The target is the RNA polymerase sigma factor 70 region 4 type 2 domain-containing protein from Flavonifractor sp. An91.

Target sequence: MPGPSLDDHLLQTERLERLAEVWDLLPEDDQLLLEGKYILGQEDTELADMLGCKASSIRMKLTRARRRAFQLMNEEADHSL

Starting minibinder sequence: MRRERREKLREFRRLAEEFIDRLKKALDEEGLDEEDVSVIVQLFSLYIARKFGVSKDEVVDFANEAHESLAEYRAKR

Computed backbone of the complex, before any changes:
Amino acid sequence: MPGPSLDDHLLQTERLERLAEVWDLLPEDDQLLLEGKYILGQEDTELADMLGCKASSIRMKLTRARRRAFQLMNEEADHSL
Amino acid sequence: MRRERREKLREFRRLAEEFIDRLKKALDEEGLDEEDVSVIVQLFSLYIARKFGVSKDEVVDFANEAHESLAEYRAKR
């Protein structure tokens, strides 16, 4: 199997730049959820307190936030064709 | 300065290790799929690139290593 490829490097570079371009298009709550959970390691109760919602709804909100971010990243990529 | 760059690289490596461990726990607890992992890895990469001034190449190398580590972890489940 070949080692790490330059194509993989270019792909991840393009994905990084794509997310940077679309990040501000995400709703503020999505930004807070994704950063708080995955970057800062906050618990669901902390996230719920920040958003003023029930902790039991955080899983669904995180799922929706991840999906919106992915859609924005891929809509930009698909438009090149 | 060279010393400041070395300190940033050590802090980047420390944060990267903690992030990978946290993401493995999230895989187990949340049932994340490949699309979820792609978003989360790129989110961390963007955060690091903006906060630490680490080169794009180093951040991209981390992103590739993270995907490999997570794929290996999934295969063991």

Every structure and binding outcome here is a computer model's prediction, not a measurement.

The first mutant is D36L. Asp36, in the binder's second helix, lies against target Arg66 and forms a salt bridge with it. One would expect this mutant to bind far more weakly than the starting design, which remains the reference, meaning the best design so far and the base for each new mutant. Leu36 still touches Arg66 and adds target Phe70, but cannot pair with a charge. Among other shifts, binder Glu30 loses its salt bridge to target Lys37. The added nonpolar contact probably cannot repay the lost charge pairing.

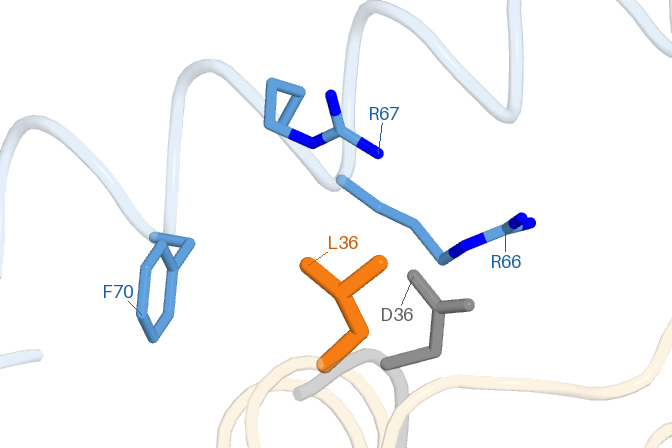
D36L beside target Arg66, Arg67 and Phe70, with the old side chain in gray, the new one in orange and target residues in blue. Throughout, dashed lines are the polar contacts of just the one model drawn; some don't hold up in repeat predictions, and the text doesn't count them.

Q42S changes a second-helix glutamine that hydrogen-bonds to target Gln12 and the backbone of Leu16, and rests against Arg15 and Met73. The mutant's predicted engagement with the target intensifies, and it becomes the reference. Ser42 only grazes target Arg15, Leu16, Leu19 and Met73, so the contacts do not explain the gain. Possibly a small side chain fits this partly nonpolar spot more easily than a long polar one.

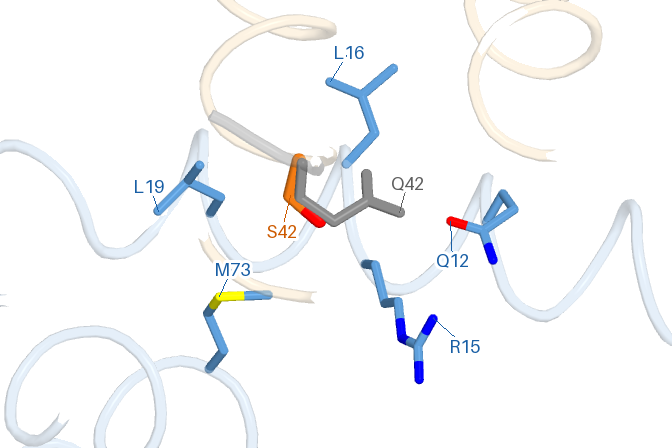
Q42S with target Gln12, Arg15, Leu16, Leu19 and Met73.

S45Q/V60K alters second-helix Ser45, which just reaches target Leu16, and third-helix Val60, which sits against target His9, Gln12 and Thr13. Applied to the reference, the pair is predicted to yield a looser binder, and it is dropped. Gln45 makes fuller contact with Leu16, while Lys60 keeps only His9 and binder Leu46 loses its contact with Leu16. A flexible, charged lysine may fill the valine's niche poorly, though either mutation could be responsible.

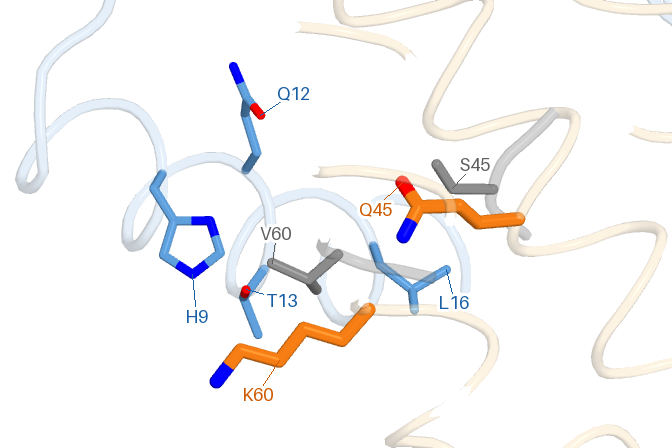
S45Q/V60K with target His9, Gln12, Thr13 and Leu16.

Consider N64Y/E68L, in the third helix, where Asn64 touches target Asp8 and Glu68 skims target Pro4. Relative to the reference, predicted affinity is neither clearly raised nor lowered, so neither mutation is kept. Tyr64 touches both Pro4 and Asp8, and Leu68 has no lasting partner. Extra bulk near the start of the target chain appears to buy little.

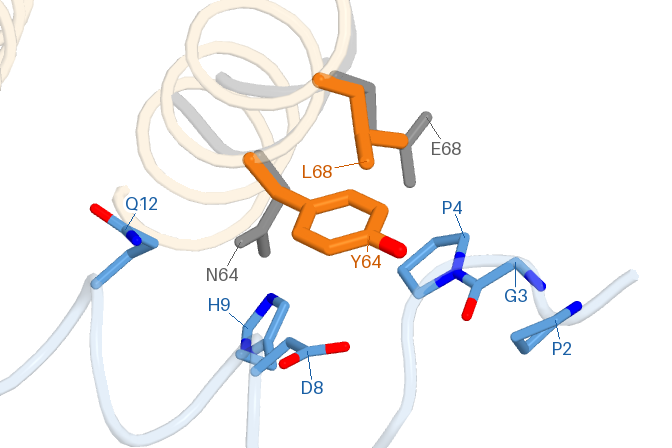
N64Y/E68L near target Pro4, Asp8, His9 and Gln12.

V39Y/L43I changes two nonpolar residues of the second helix. Val39 rests on target Ala69 and Phe70, and Leu43 nestles among target Leu19, Trp23, Leu34, Glu35 and Ile39. In the prediction, the pair seems to hurt binding badly, and the reference stands. Tyr39 trades Ala69 for target Met73, while Ile43 loses Leu19 and Glu35. Tyrosine is much larger than valine, and isoleucine branches closer to the backbone than leucine, so either could spoil a close fit.

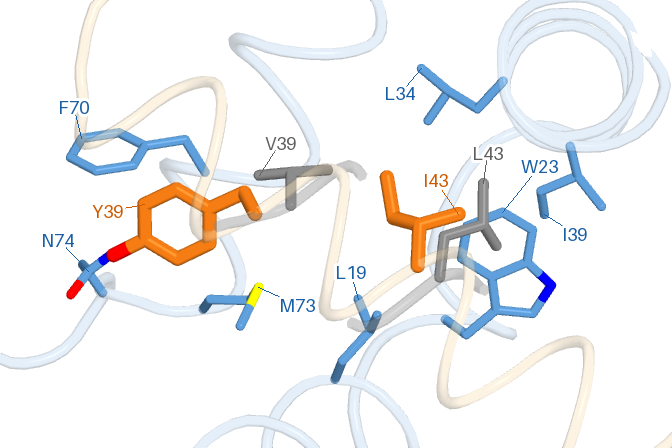
V39Y/L43I with target Leu19, Trp23, Leu34, Ile39, Phe70 and Met73.

Next is E30D/A63E. First-helix Glu30 forms salt bridges with target Lys37 and Arg66, hydrogen-bonds to Tyr38 and touches Arg59, while third-helix Ala63 meets target Gln12. One would expect this mutant to bind more weakly than the reference, and it is set aside. Asp30 only brushes Lys37, Tyr38 and Arg59, and Glu63 makes no stable contact. Aspartate keeps the charge but is one carbon shorter, probably too short for this network, although A63E may share the blame.

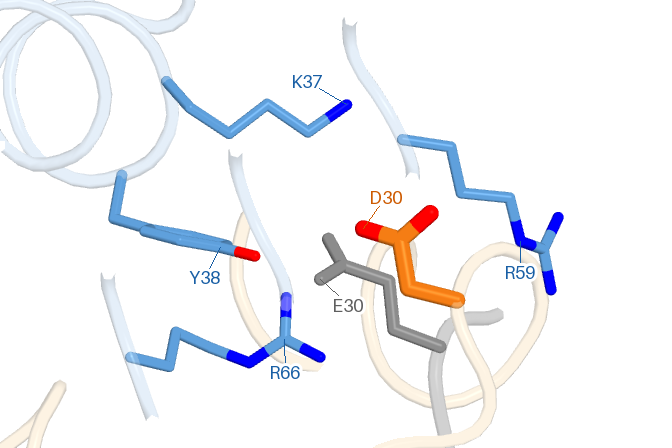
E30D with target Lys37, Tyr38, Arg59 and Arg66.

E29D/N64R replaces first-helix Glu29, in faint contact with target Arg59, and Asn64, which lies against target Asp8. Predicted engagement with the target remains about steady, and the reference is unchanged. Asp29 meets Arg59 just as faintly, and Arg64 touches target Asp8 and His9 without forming a salt bridge. Placing opposite charges near each other does not ensure that they pair.

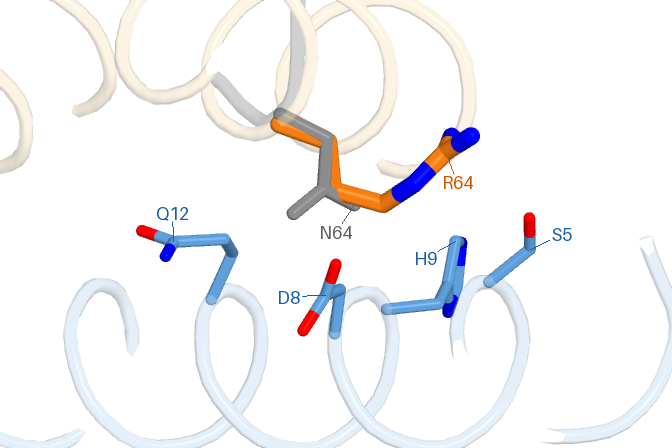
N64R with target Ser5, Asp8, His9 and Gln12.

S38T/N64A changes second-helix Ser38, which grazes target Arg15, Phe70 and Met73, along with Asn64, the neighbor of target Asp8. Applied to the reference, these mutations yield a tighter predicted binder, and both are carried forward with Q42S. Thr38 settles against Arg15 and Phe70, and Ala64 touches target Pro4. Elsewhere, binder Phe19 meets target Ile39, binder Lys56 meets target Leu16, and binder Asp61 regains a hydrogen bond to target His9 that was lost with Q42S. Threonine's extra methyl may fill a gap, and alanine favors a helix, but neither mutation is tested alone.

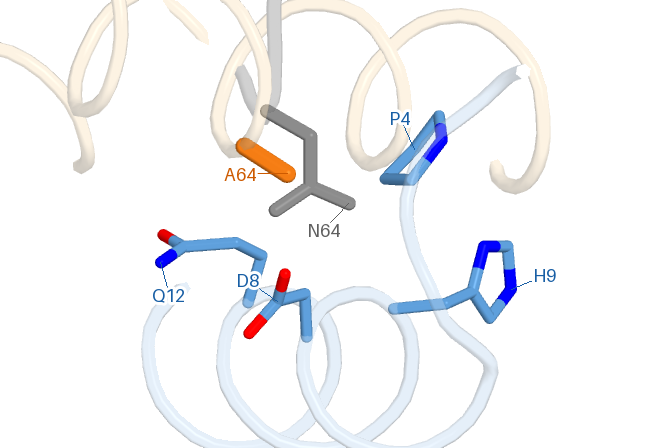
N64A with target Pro4, Asp8, His9 and Gln12.

Consider E29R/E35R, a double charge reversal. Binder Glu29 now has a backbone hydrogen bond with target Arg59, and binder Glu35, in the second helix, leans on target Phe70. Computed affinity stays about level with the reference, and the pair is not kept. Arg29 hardly reaches Arg59, while Arg35 keeps Phe70 and also touches target Arg67, despite their like charges. Neither of these acidic side chains seems essential.

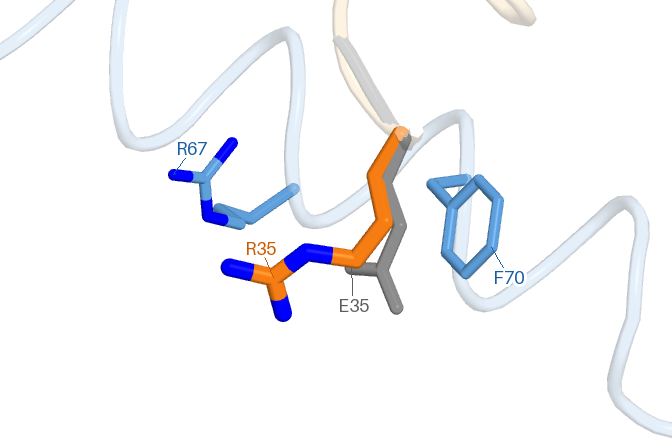
E35R with target Arg67 and Phe70.

Y47W enlarges a second-helix aromatic residue that lies against target Ile39. As modelled, the mutation seems neutral for binding, so the reference keeps its tyrosine. Trp47 touches the same Ile39, and binder Lys56 loses contact with target Leu16. The larger ring finds no additional partner, which may be why it adds nothing here.

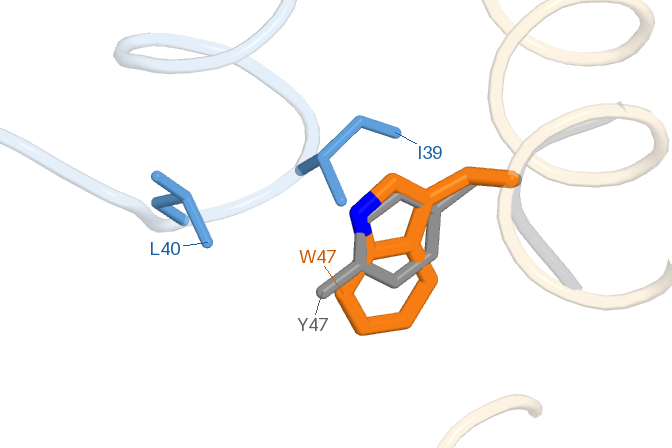
Y47W with target Ile39 and Leu40.

I40L/Y47W combines that swap beside target Ile39 with a change at second-helix Ile40, which contacts target Tyr38 and Arg66. One would expect this mutant to bind more tightly than the reference, and it takes over that role with both mutations. Binder Leu40 and Trp47 touch the same residues as their predecessors, so the contacts offer no explanation. Since Y47W alone is neutral, the gain appears to need I40L, by itself or together with the tryptophan. Leucine may fit the space better, or help through its stronger preference for a helix.

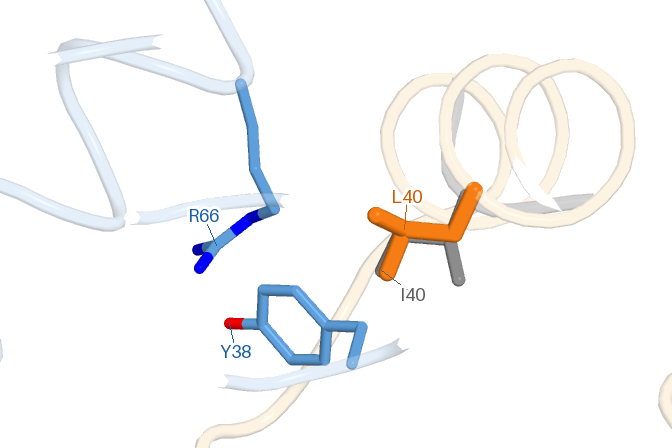
I40L with target Tyr38 and Arg66.

E68N removes the charge of third-helix Glu68, which in the reference sits close to the likewise negative target Asp8. The mutant's engagement with the target is predicted to hold steady, and it is not adopted. Asn68 has no persistent target contact. Any repulsion it relieves is probably weak, as is common when water screens the charges.

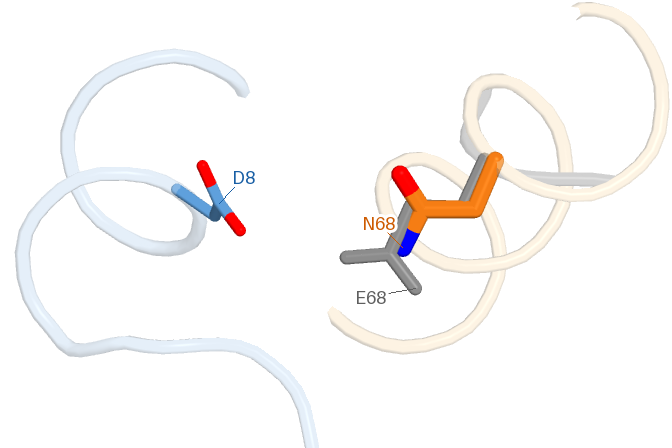
E68N with target Asp8.

V41T changes a second-helix valine that has no regular contact with the target. Applied to the reference, it is predicted to yield a looser binder and is discarded. Thr41 lightly brushes target Gln12, and contacts even appear elsewhere, including binder Leu23 with target Tyr38 and binder Leu46 with target Trp23. These do not account for the loss. Threonine replaces a methyl with a hydroxyl, which might disturb packing between the binder's own helices.

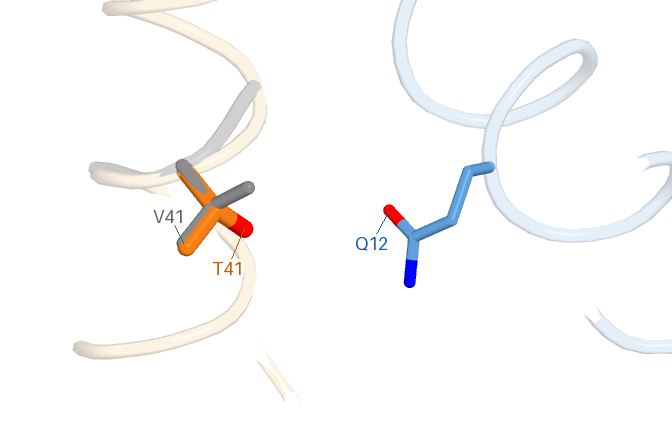
V41T with target Gln12.

Consider E35D/E65R. Binder Glu35 rests on target Phe70, whereas third-helix Glu65 has no consistent partner. Predicted affinity is essentially that of the reference, which stays in place. Asp35 retains Phe70, Arg65 reaches target Pro4, and binder Asp61 loses its hydrogen bond to target His9. Glutamate, arginine and aspartate at binder position 35 all touch Phe70, suggesting that this contact demands no particular length or charge.

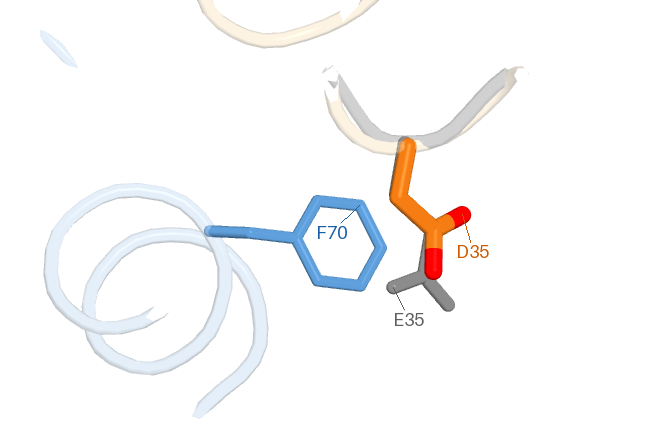
E35D with target Phe70.

R2P/H67F replaces Arg2, which lies at the start of the first helix without engaging the target, and third-helix His67, which hydrogen-bonds to target Arg15. The pair seems neutral for predicted binding and is left behind. Pro2 also stays off the target, and Phe67 gives up the hydrogen bond, merely skimming target Gln12 and Arg15. That bond may be worth little, or new contacts from binder Leu23 to target Tyr38 and binder Glu65 to target Pro4 may offset its loss.

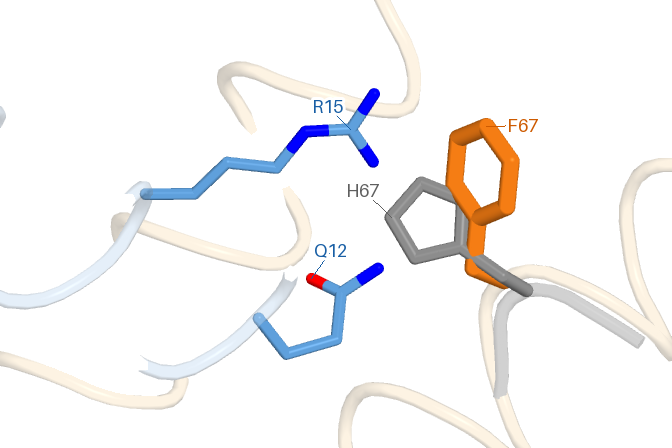
H67F with target Gln12 and Arg15.

E65R now comes alone, reversing the charge of a binder glutamate with no settled target contact. One would expect this mutant to bind about as tightly as the reference, which is retained. Arg65 again touches target Pro4. As with binder Tyr64 earlier, reaching that proline seems to add little, perhaps because it lies so near the end of the chain.

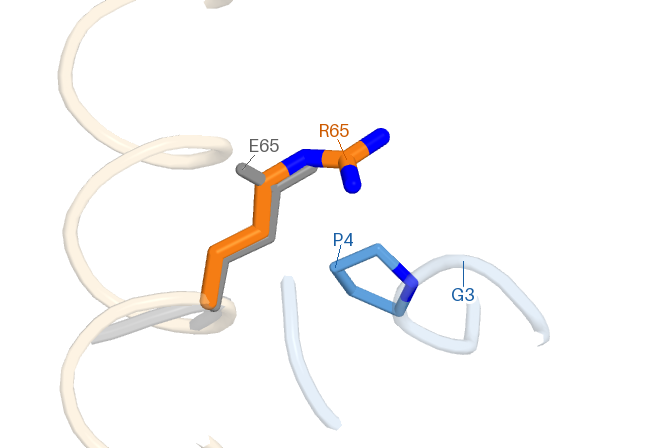
E65R with target Gly3 and Pro4.

R6E/E65R adds the opposite charge reversal in the first helix. Neither Arg6 nor Glu65 holds a contact with the target in the reference. Modelled engagement remains much the same, and neither mutation is carried forward. Glu6 finds no partner, and Arg65 once more lies against target Pro4. With or without R6E to cancel its added charge, E65R is neutral, so modest shifts in overall charge appear unimportant.

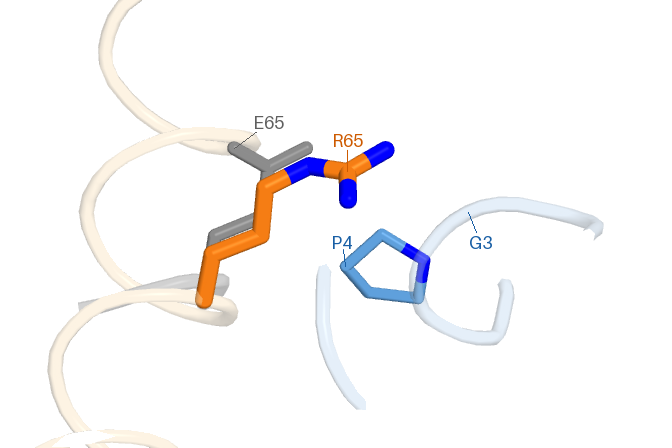
E65R, from R6E/E65R, with target Gly3 and Pro4.

S69I puts a larger, nonpolar side chain in place of a third-helix serine that makes no sustained target contact. Applied to this binder, it yields a mutant predicted to be roughly equivalent to the reference, and it is not kept. Ile69 does not engage the target either, so its nonpolar surface presumably has nothing there to bury against.

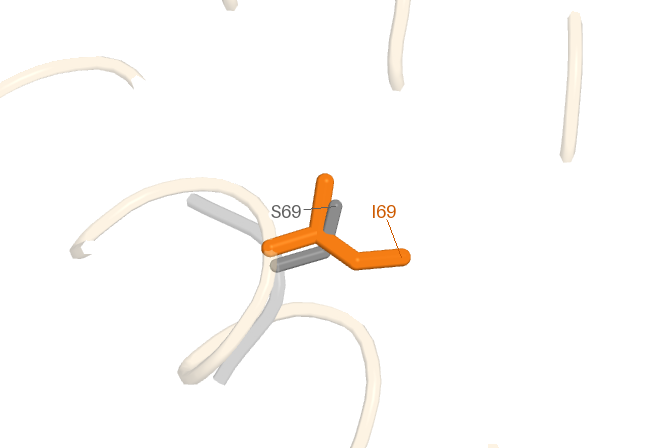
S69I, with no target residue close enough to be drawn.

The best design overall is therefore the reference established by I40L/Y47W. It carries S38T/I40L/Q42S/Y47W/N64A, is predicted to bind far better than the starting design, and has a confidently modelled interface.

Final sequence: MRRERREKLREFRRLAEEFIDRLKKALDEEGLDEEDVTVLVSLFSLWIARKFGVSKDEVVDFAAEAHESLAEYRAKR

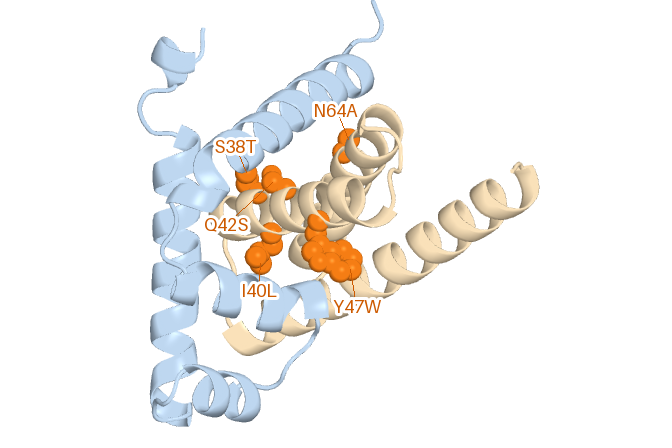
The whole final complex, with the target in pale blue, the binder in pale orange and the side chains that differ from the start as orange spheres.

For this target, the predictions favor a closely fitted nonpolar face on the binder's second helix. Binder Val39 meets target Ala69 and Phe70, and binder Leu40 meets target Tyr38 and Arg66. Binder Leu43 and Leu46 cover the patch formed by target Leu16, Leu19, Ala20, Trp23 and Leu34, while the binder's aromatic Phe19, Phe44 and Trp47 gather around target Ile39. Compact residues are favored alongside this face: serine over glutamine at binder position 42, and threonine at 38 in combination with alanine at 64 in the third helix.

The predictions also favor acidic side chains that can reach target Arg66, namely binder Asp36 and probably the full length of Glu30, which also hydrogen-bonds to target Tyr38. Binder Arg22 bonds to the backbone of target Tyr38 and Ile39, and binder Lys56 pairs with target Glu17, although no mutant tests either.

The predictions argue against replacing binder Asp36 with leucine or Val41 with threonine, and against the pairs V39Y/L43I, E30D/A63E and S45Q/V60K, each of which disrupts existing contacts. The mutations tried at binder positions 2, 6, 29, 35, 65, 67, 68 and 69 make little difference, as do large residues at 64. Predicted binding appears to depend more on fit along the second helix and charge pairing at target Arg66 than on extra contacts at the rim.